Side-chain replacements in a nanobody against a DUF3303 protein

The target is a DUF3303 domain-containing protein from Rhodospirillaceae.

Target sequence: MKNFICVHEFKSESLQEKYFEAIRYFEDRSVSSIKDGKAHFLMNFNNGTESMKMFCWWEAVDADAIIEKLGEMNVFFETECIEMNNVFDTRTDQS

Starting nanobody, numbered sequentially like the target: QVQLVESGGGLVQAGGSLRLSCGASGTGGPILNQGWYRQASGKQRELVASINLVGDTKYADSVKGRFTISRDNAKNTVYLQMNSLKPEDTAVYYCKAVLIAFWVSVDYWGQGTQVTVSS

This is the structural model for those sequences.
């Protein structure tokens, strides 16, 4: 599994609005990508409707696996994934 | 609880028509994609027709020009108009709905409705 930073750009302001409306109805926050798959979502960074771009961190075998995992979410935005091999996380316990 | 209820199946002669309905309840929000799959005895389940959140439709090649999917957003219901039916259209037809669950989607399936086309 490799690390990817993905940029999602909403295809239109109308689709951005529909996306943020849809996620308000998210009912099961315990549904997670299990490590037994080809792509696992980790984090999303966004500014709501103030930005047409969102950024995600994924672990995946390749970028195509991420696009496949997104599935019907791809109706909202175009996605470009960039492989990133080095991660520095200041929250990691080093003591 | 999400529930999908199919109706409108039955027995029809070749060349006839049927209209399937699939009502969705307990969704809590918008449906990303909803459609119809069918499974003939001894075969794998296959896509027949689907419609997504923005109205894009997909059809199996075998049904193009004969079947039409439509949606009533007020009722959370999709319809499959099946015209010029053939014996090879005989199958159990399942409704499927795709809902958002965080950054992924979750599939929900109906119980299925039998369509039988006699020659």

All structures and binding effects here are computed predictions, not measurements.

The first candidate has tryptophan in place of Gly29 and tyrosine in place of Leu32, both in CDR1, and proline in place of Trp103 in CDR3. Predicted affinity falls. In the starting design, Trp103 lies among the target's His8, Tyr19, Phe41, Asn44, Met54, Cys56 and Phe77, a largely nonpolar pocket that proline would hardly fill. The new complex cannot be modelled reliably, however, and any of the replacements could be responsible.

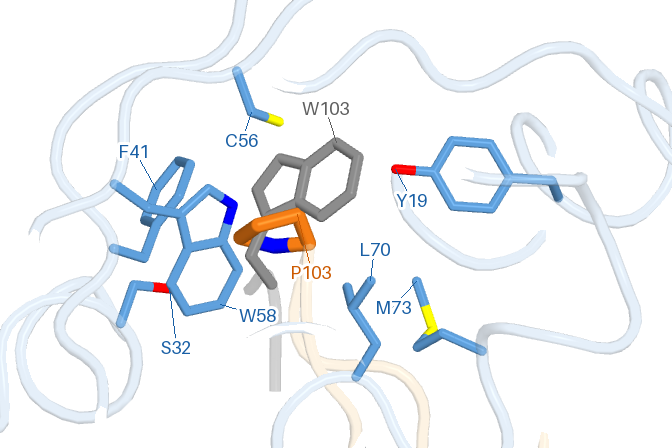
Proline in place of Trp103 near target Tyr19, Phe41 and Trp58, with the old side chain gray, the new one orange and target residues blue. Dashes in these pictures mark polar contacts in a single prediction; the description keeps to bonds found in a majority of the models.

Lysine in place of Asn52, in CDR2, is expected to give a weaker binder. The asparagine only grazes the target's Glu72 and Val75. A lysine might seem a natural partner for the glutamate, but no dependable binding geometry emerges, and the cause remains unclear.

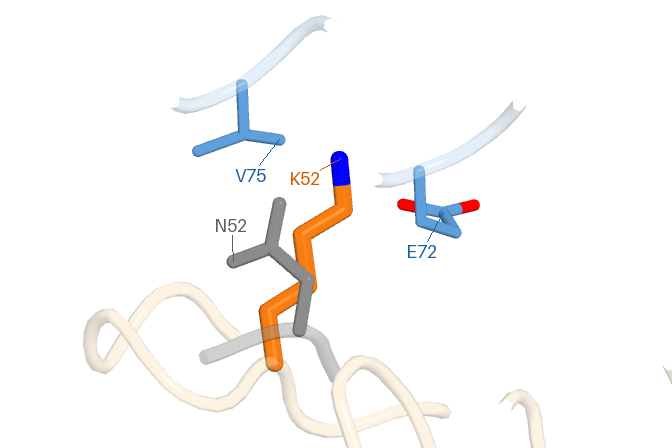
Lysine in place of Asn52, with target Glu72 and Val75.

With phenylalanine in place of Leu32, predicted affinity is about the same. Leucine rests on the target's Glu72 and Phe76, whereas the ring keeps Phe76 and exchanges Glu72 for Tyr19 and Ala22. This looks like an even trade, and the starting sequence remains the working design.

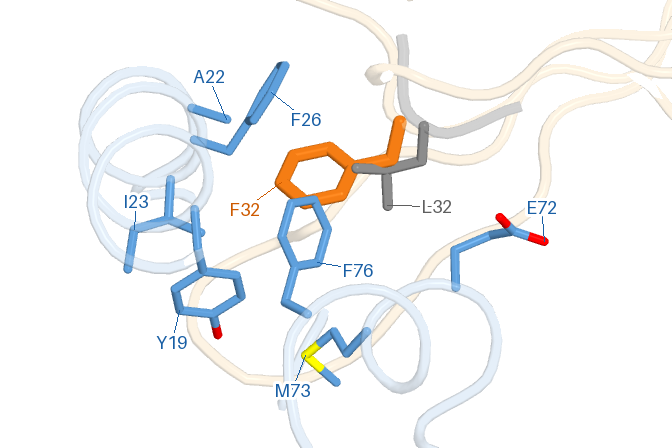
Phenylalanine in place of Leu32, with target Tyr19, Ala22, Glu72 and Phe76.

A candidate with isoleucine in place of Pro30 and phenylalanine in place of Asn33, both in CDR1, is expected to bind more weakly. The proline lies against the target's Ala22 and Tyr25, and the asparagine hydrogen-bonds to its Glu72. A phenylalanine side chain cannot make that bond, though the candidate's placement is too uncertain to show what matters.

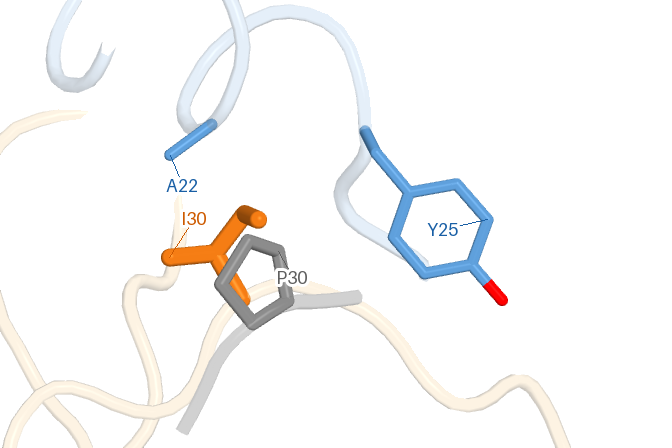
Isoleucine in place of Pro30, with target Ala22 and Tyr25.

Methionine in place of Trp103 raises predicted affinity. It keeps the target's His8, Phe41, Met54, Cys56 and Phe77 while giving up Tyr19 and Asn44. The binder's neighboring Phe102 leaves target Phe26, but gains Ile23, Asn44 and a hydrogen bond from its backbone to Tyr19. A slender, flexible side chain may fill the pocket while letting the loop settle better than the rigid indole does. This becomes the working design.

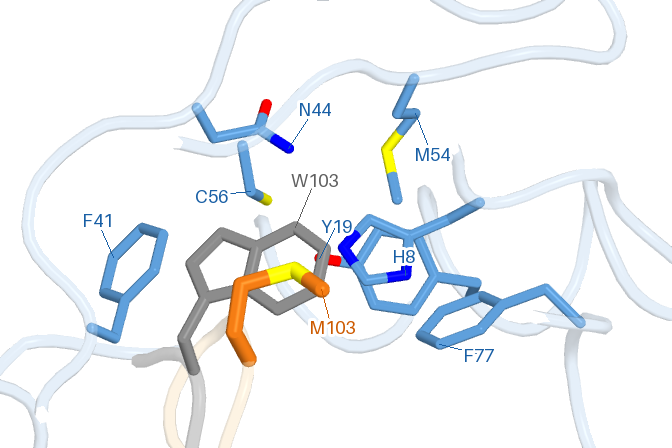
Methionine in place of Trp103, with target His8, Phe41, Met54, Cys56 and Phe77.

The next candidate has tyrosine in place of Gly28 in CDR1, isoleucine in place of Val54 in CDR2, and leucine in place of Met103. Predicted affinity falls. The tyrosine finds no lasting partner, and isoleucine meets the target's Val75 just as valine does. Leucine picks up target Asn44 and Leu70 but loses His8 and Met54, so its branched shape may suit the pocket less well, though its effect is not isolated.

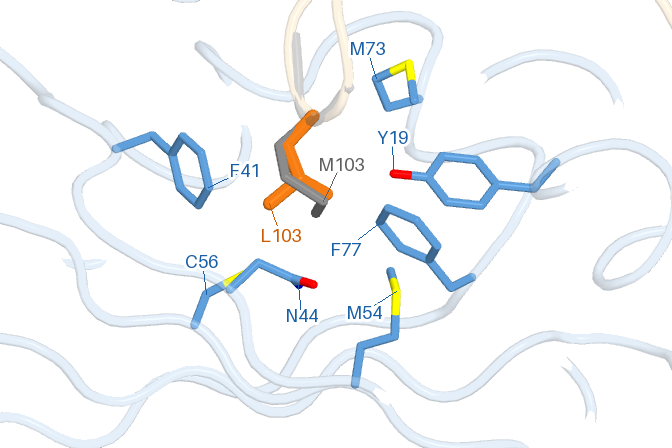
Leucine in place of Met103, with target Phe41, Asn44, Met54, Cys56 and Phe77.

Valine in place of Leu32, together with tyrosine in place of Phe102 in CDR3, leaves predicted affinity essentially unchanged. Valine keeps the target's Glu72 and Phe76. Tyrosine keeps Ile23, Asn44 and the backbone bond to Tyr19, but loses Phe41. Both preserve much of the original chemistry, and neither is carried forward.

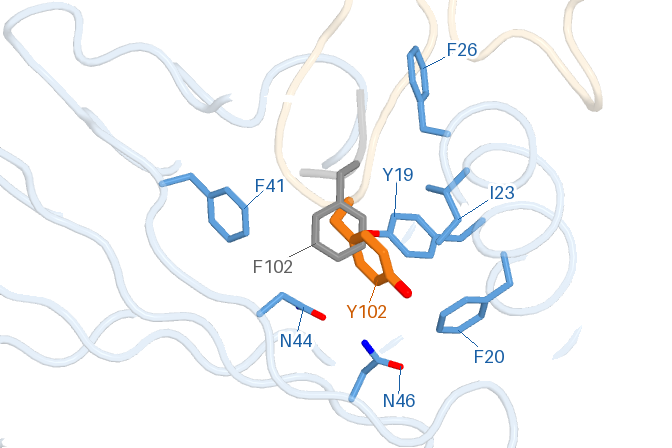
Tyrosine in place of Phe102, with target Tyr19, Ile23, Phe41 and Asn44.

With serine in place of Pro30 and glutamine in place of Asn33, the nanobody is expected to bind about as well as the working design. Serine only brushes the target's Ala22, where proline packs. Glutamine hydrogen-bonds to target Glu72, which Asn33 now merely rests against. Gain and loss may cancel, and the working design stands.

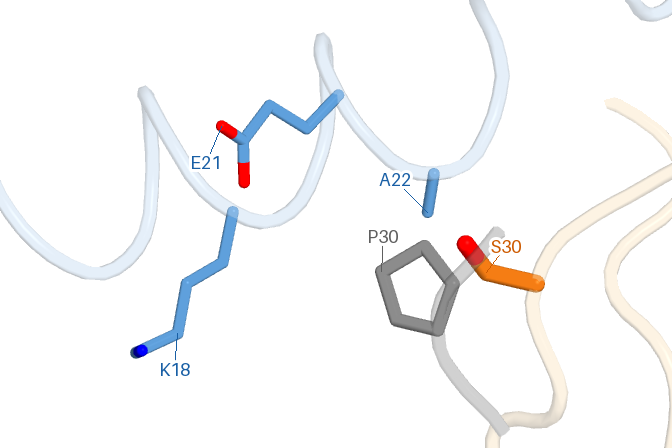
Serine in place of Pro30, with target Lys18, Glu21 and Ala22.

A candidate with asparagine in place of Gly29 and serine in place of Asn33 is expected to be a stronger binder. Glycine scarcely reaches the target's Tyr25, whereas asparagine lies against Phe26 and hydrogen-bonds to the backbone of Glu27 and Asp28. A small amide suits the exposed peptide groups of such a loop. Serine adds a hydrogen bond to target Glu72, and the binder's Phe102 regains target Phe26. The credit cannot be divided, and both replacements enter the working design.

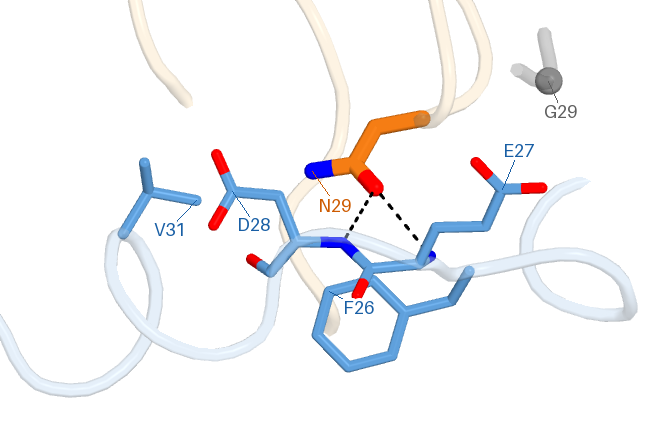
Asparagine in place of Gly29, with target Phe26, Glu27 and Asp28 and the old binder overlaid on the new pose.

Predicted affinity falls with serine in place of Gly28, isoleucine in place of Leu53 in CDR2, and arginine in place of Phe102. Serine gains the target's Tyr25, and isoleucine keeps Phe76 but loses Lys18. The binder's Asn29 shifts its hydrogen bonding from target Glu27 and Asp28 to Tyr25. Arginine keeps the backbone bond to Tyr19 but none of the ring's packing on Ile23, Phe26, Phe41 and Asn44. A charge on this mostly nonpolar surface is a plausible cause.

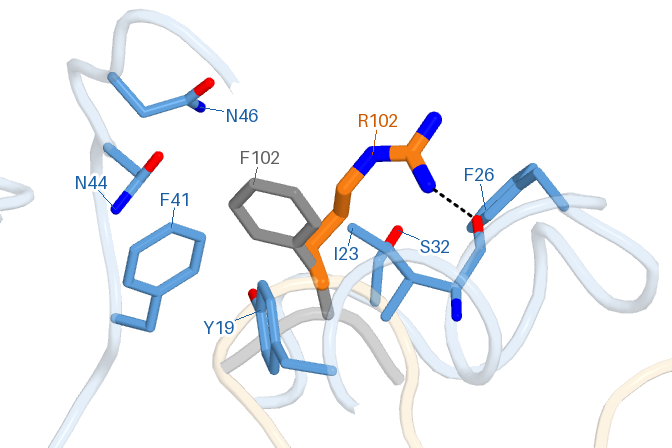
Arginine in place of Phe102, with target Tyr19, Ile23, Phe26, Phe41 and Asn44.

With lysines in place of both Leu32 and Asn52, the candidate is expected to be a much weaker binder. The leucine had covered the target's Glu72, Met73 and Phe76, and no trustworthy complex is found without it here. Lys52 is already unfavorable alone, and a further charge beside methionine and phenylalanine may compound the loss.

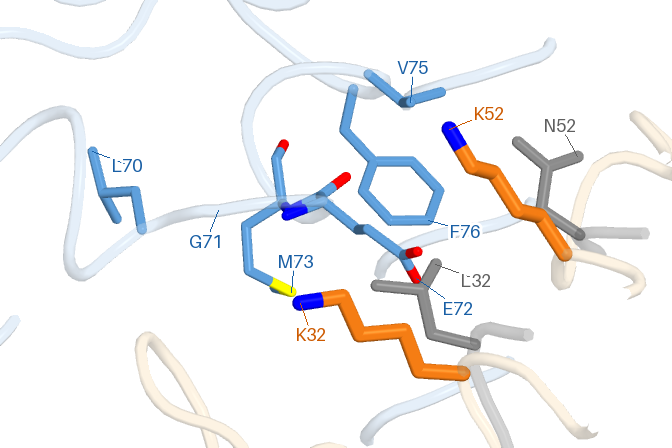
Lysines in place of Leu32 and Asn52, with target Glu72, Met73, Val75 and Phe76.

Tyrosine in place of Val98, in CDR3, lowers predicted affinity. Both side chains touch the target's Glu72, so the larger one brings no new partner, while the binder's Ser33 loses its hydrogen bond to that glutamate. The ring may crowd a site that has room only for a compact residue.

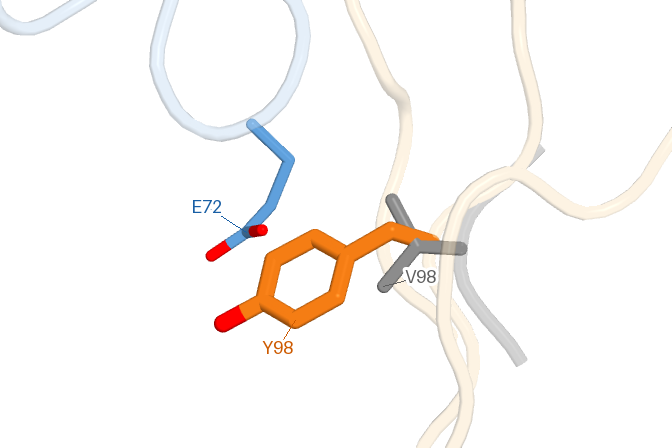
Tyrosine in place of Val98, with target Glu72.

Another candidate has aspartate in place of Gly28 and proline in place of Phe102. Predicted affinity falls steeply, and the nanobody can no longer be placed with confidence. Proline removes the ring that covers the target's Ile23, Phe26 and Phe41, and it has no backbone NH to donate. Aspartate brings negative charge near target Glu27. Either could contribute.

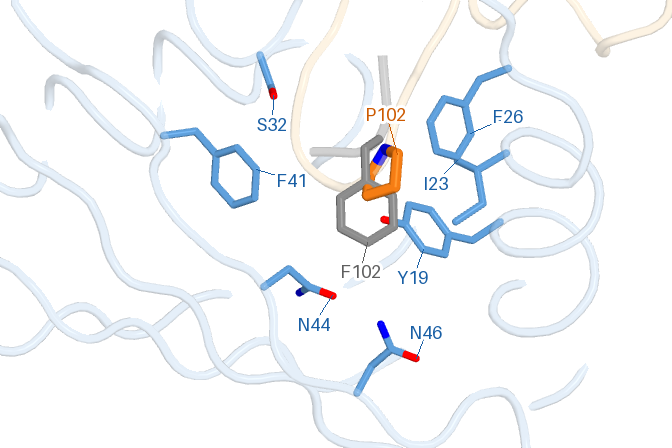
Proline in place of Phe102, with target Tyr19, Ile23, Phe26 and Phe41.

Isoleucine in place of Pro30, with phenylalanine in place of Met103, is expected to make a far weaker binder. Isoleucine keeps the target's Ala22 and adds Lys18. Phenylalanine gains Tyr19 and Asn44 but loses His8, Cys56 and Phe77 in the pocket. The binder's Asn29 and Ser33 also lose their hydrogen bonds, suggesting a disturbance that runs across both loops.

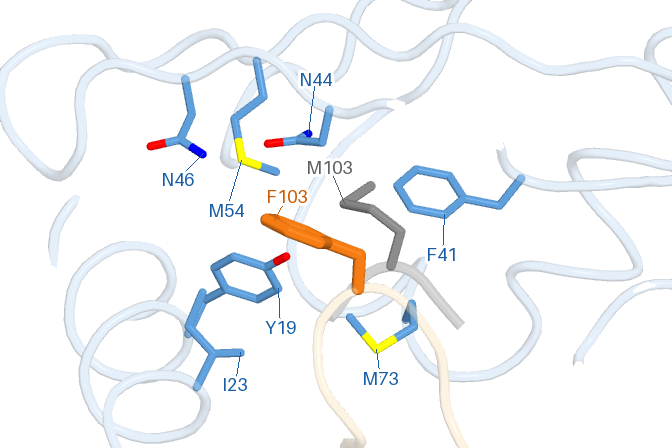
Phenylalanine in place of Met103, with target Tyr19, Phe41, Asn44 and Met54.

With histidine in place of Asn29 and tryptophan in place of Val54, predicted affinity drops sharply. Histidine still lies on the target's Phe26 but lacks the bonds to the backbone of Glu27 and Asp28. Tryptophan exchanges target Leu15 for Phe76, while the binder's Pro30, Leu32 and Ser33 each lose an interaction. The larger rings may displace CDR1.

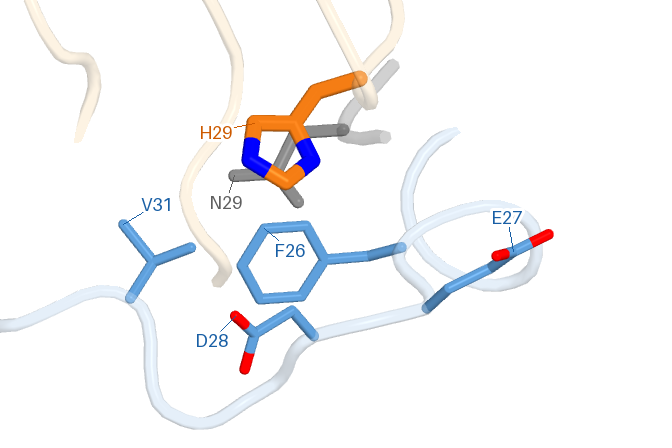
Histidine in place of Asn29, with target Phe26, Glu27 and Asp28.

A candidate with leucine in place of Gly28 and phenylalanine in place of Met103 is expected to bind much more weakly. Leucine has no persistent target contact, and the binder's Asn29 loses its bond to target Asp28. Here phenylalanine keeps all of methionine's partners and adds Tyr19 and Asn44, so the pocket contacts do not explain the result. Like tryptophan, a ring here may touch more of the target without fitting better, though Leu28 could also be at fault.

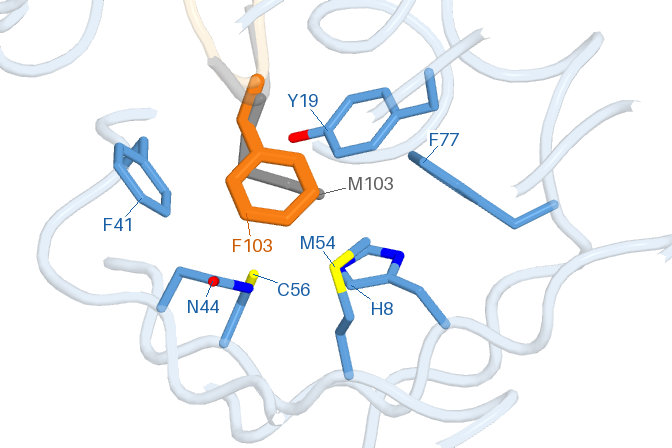
Phenylalanine in place of Met103, with target His8, Tyr19, Phe41, Cys56 and Phe77.

With isoleucine in place of Leu53 and proline in place of Val104 in CDR3, predicted affinity rises. Isoleucine meets the target's Lys18 and Phe76, as leucine does. Proline keeps Lys69 and trades Trp58 for Phe41, while the binder's Ala101 and Met103 reach target Ser32 and Leu70, respectively. Proline's ring packs well on aromatic faces and may stiffen the loop in a useful shape, although the pair is only tested together. Both join the working design.

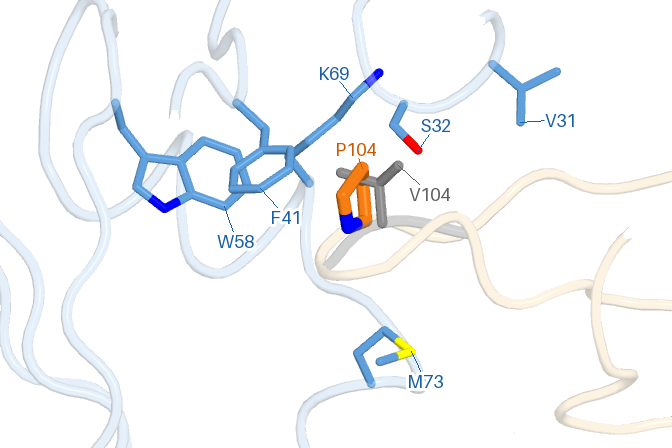
Proline in place of Val104, with target Phe41, Trp58 and Lys69.

The next candidate has alanine in place of Val98, methionine in place of Ile100 and tyrosine in place of Phe102, all in CDR3. It is expected to be a stronger binder. Alanine still touches the target's Glu72. Methionine keeps Met73 and exchanges Phe76 for Ile23 and Phe26, while tyrosine preserves the ring's packing but loses the backbone bond to Tyr19. The binder's Ser33 loses its hydrogen bond to Glu72, but Asn29 recovers one to target Glu27, lost in the previous step. Better nonpolar fit may account for the gain, with no single replacement isolated. This becomes the working design.

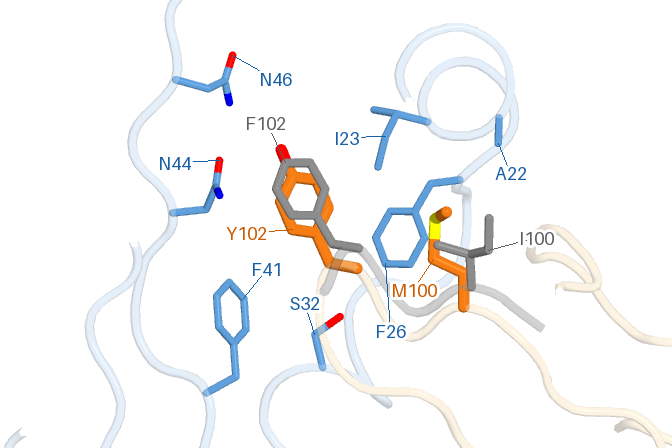
Methionine in place of Ile100 and tyrosine in place of Phe102, with target Ile23, Phe26, Phe41 and Asn44.

Alanine in place of Pro104 causes a large fall in predicted affinity. Proline by now rests on the target's Phe41, Trp58 and Lys69, and alanine keeps only Lys69. The binder's Met103 also loses target Asn44. Since this replacement is made alone, proline evidently matters, probably for both its packing and its restraint of the loop.

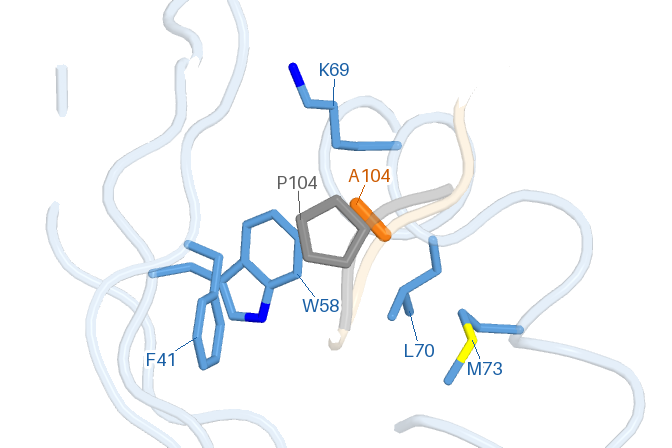
Alanine in place of Pro104, with target Phe41, Trp58 and Lys69.

The best design overall keeps Pro104 and also differs from the start by Asn29, Ser33, Ile53, Ala98, Met100, Tyr102 and Met103. It is expected to be a far stronger binder than the starting nanobody, and its interface is modelled with confidence.

Final sequence: QVQLVESGGGLVQAGGSLRLSCGASGTGNPILSQGWYRQASGKQRELVASINIVGDTKYADSVKGRFTISRDNAKNTVYLQMNSLKPEDTAVYYCKAALMAYMPSVDYWGQGTQVTVSS

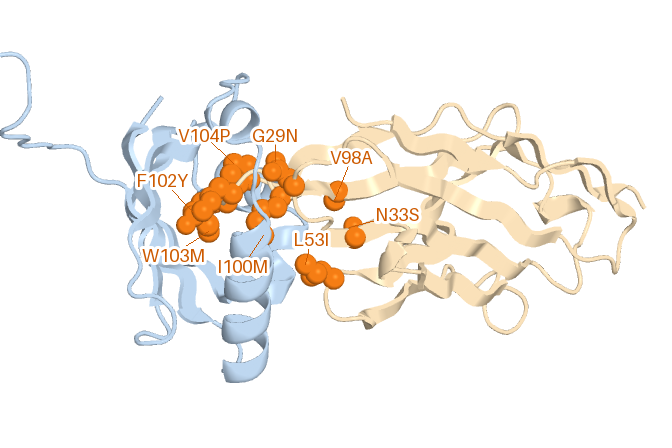
The whole final complex, with the target pale blue, the binder pale orange and side chains that differ from the start as orange spheres.

The predictions favor a binder whose CDR3 fits the target's nonpolar surface closely. They prefer flexible methionine at 103, in the pocket of His8, Phe41, Met54, Cys56 and Phe77, and proline at 104, against Phe41 and Trp58. These choices have the clearest support, each from a lone replacement. An aromatic ring at 102 and methionine at 100 cover target Ile23 and Phe26, while a compact residue suits 98, beside Glu72.

Around this core, the favored designs have asparagine at 29 to bond with the target's backbone at Glu27 and Asp28, a nonpolar residue at 32, a small polar one at 33, and aliphatic side chains at 53 and 54. The predictions argue against lysine at 52, tyrosine at 98 and alanine at 104, and prefer methionine to tryptophan at 103. More tentatively, because the evidence comes from combined replacements, they discourage phenylalanine or leucine at 103, arginine or proline at 102, lysine at 32, bulky rings at 29 or 54, and replacing Gly28.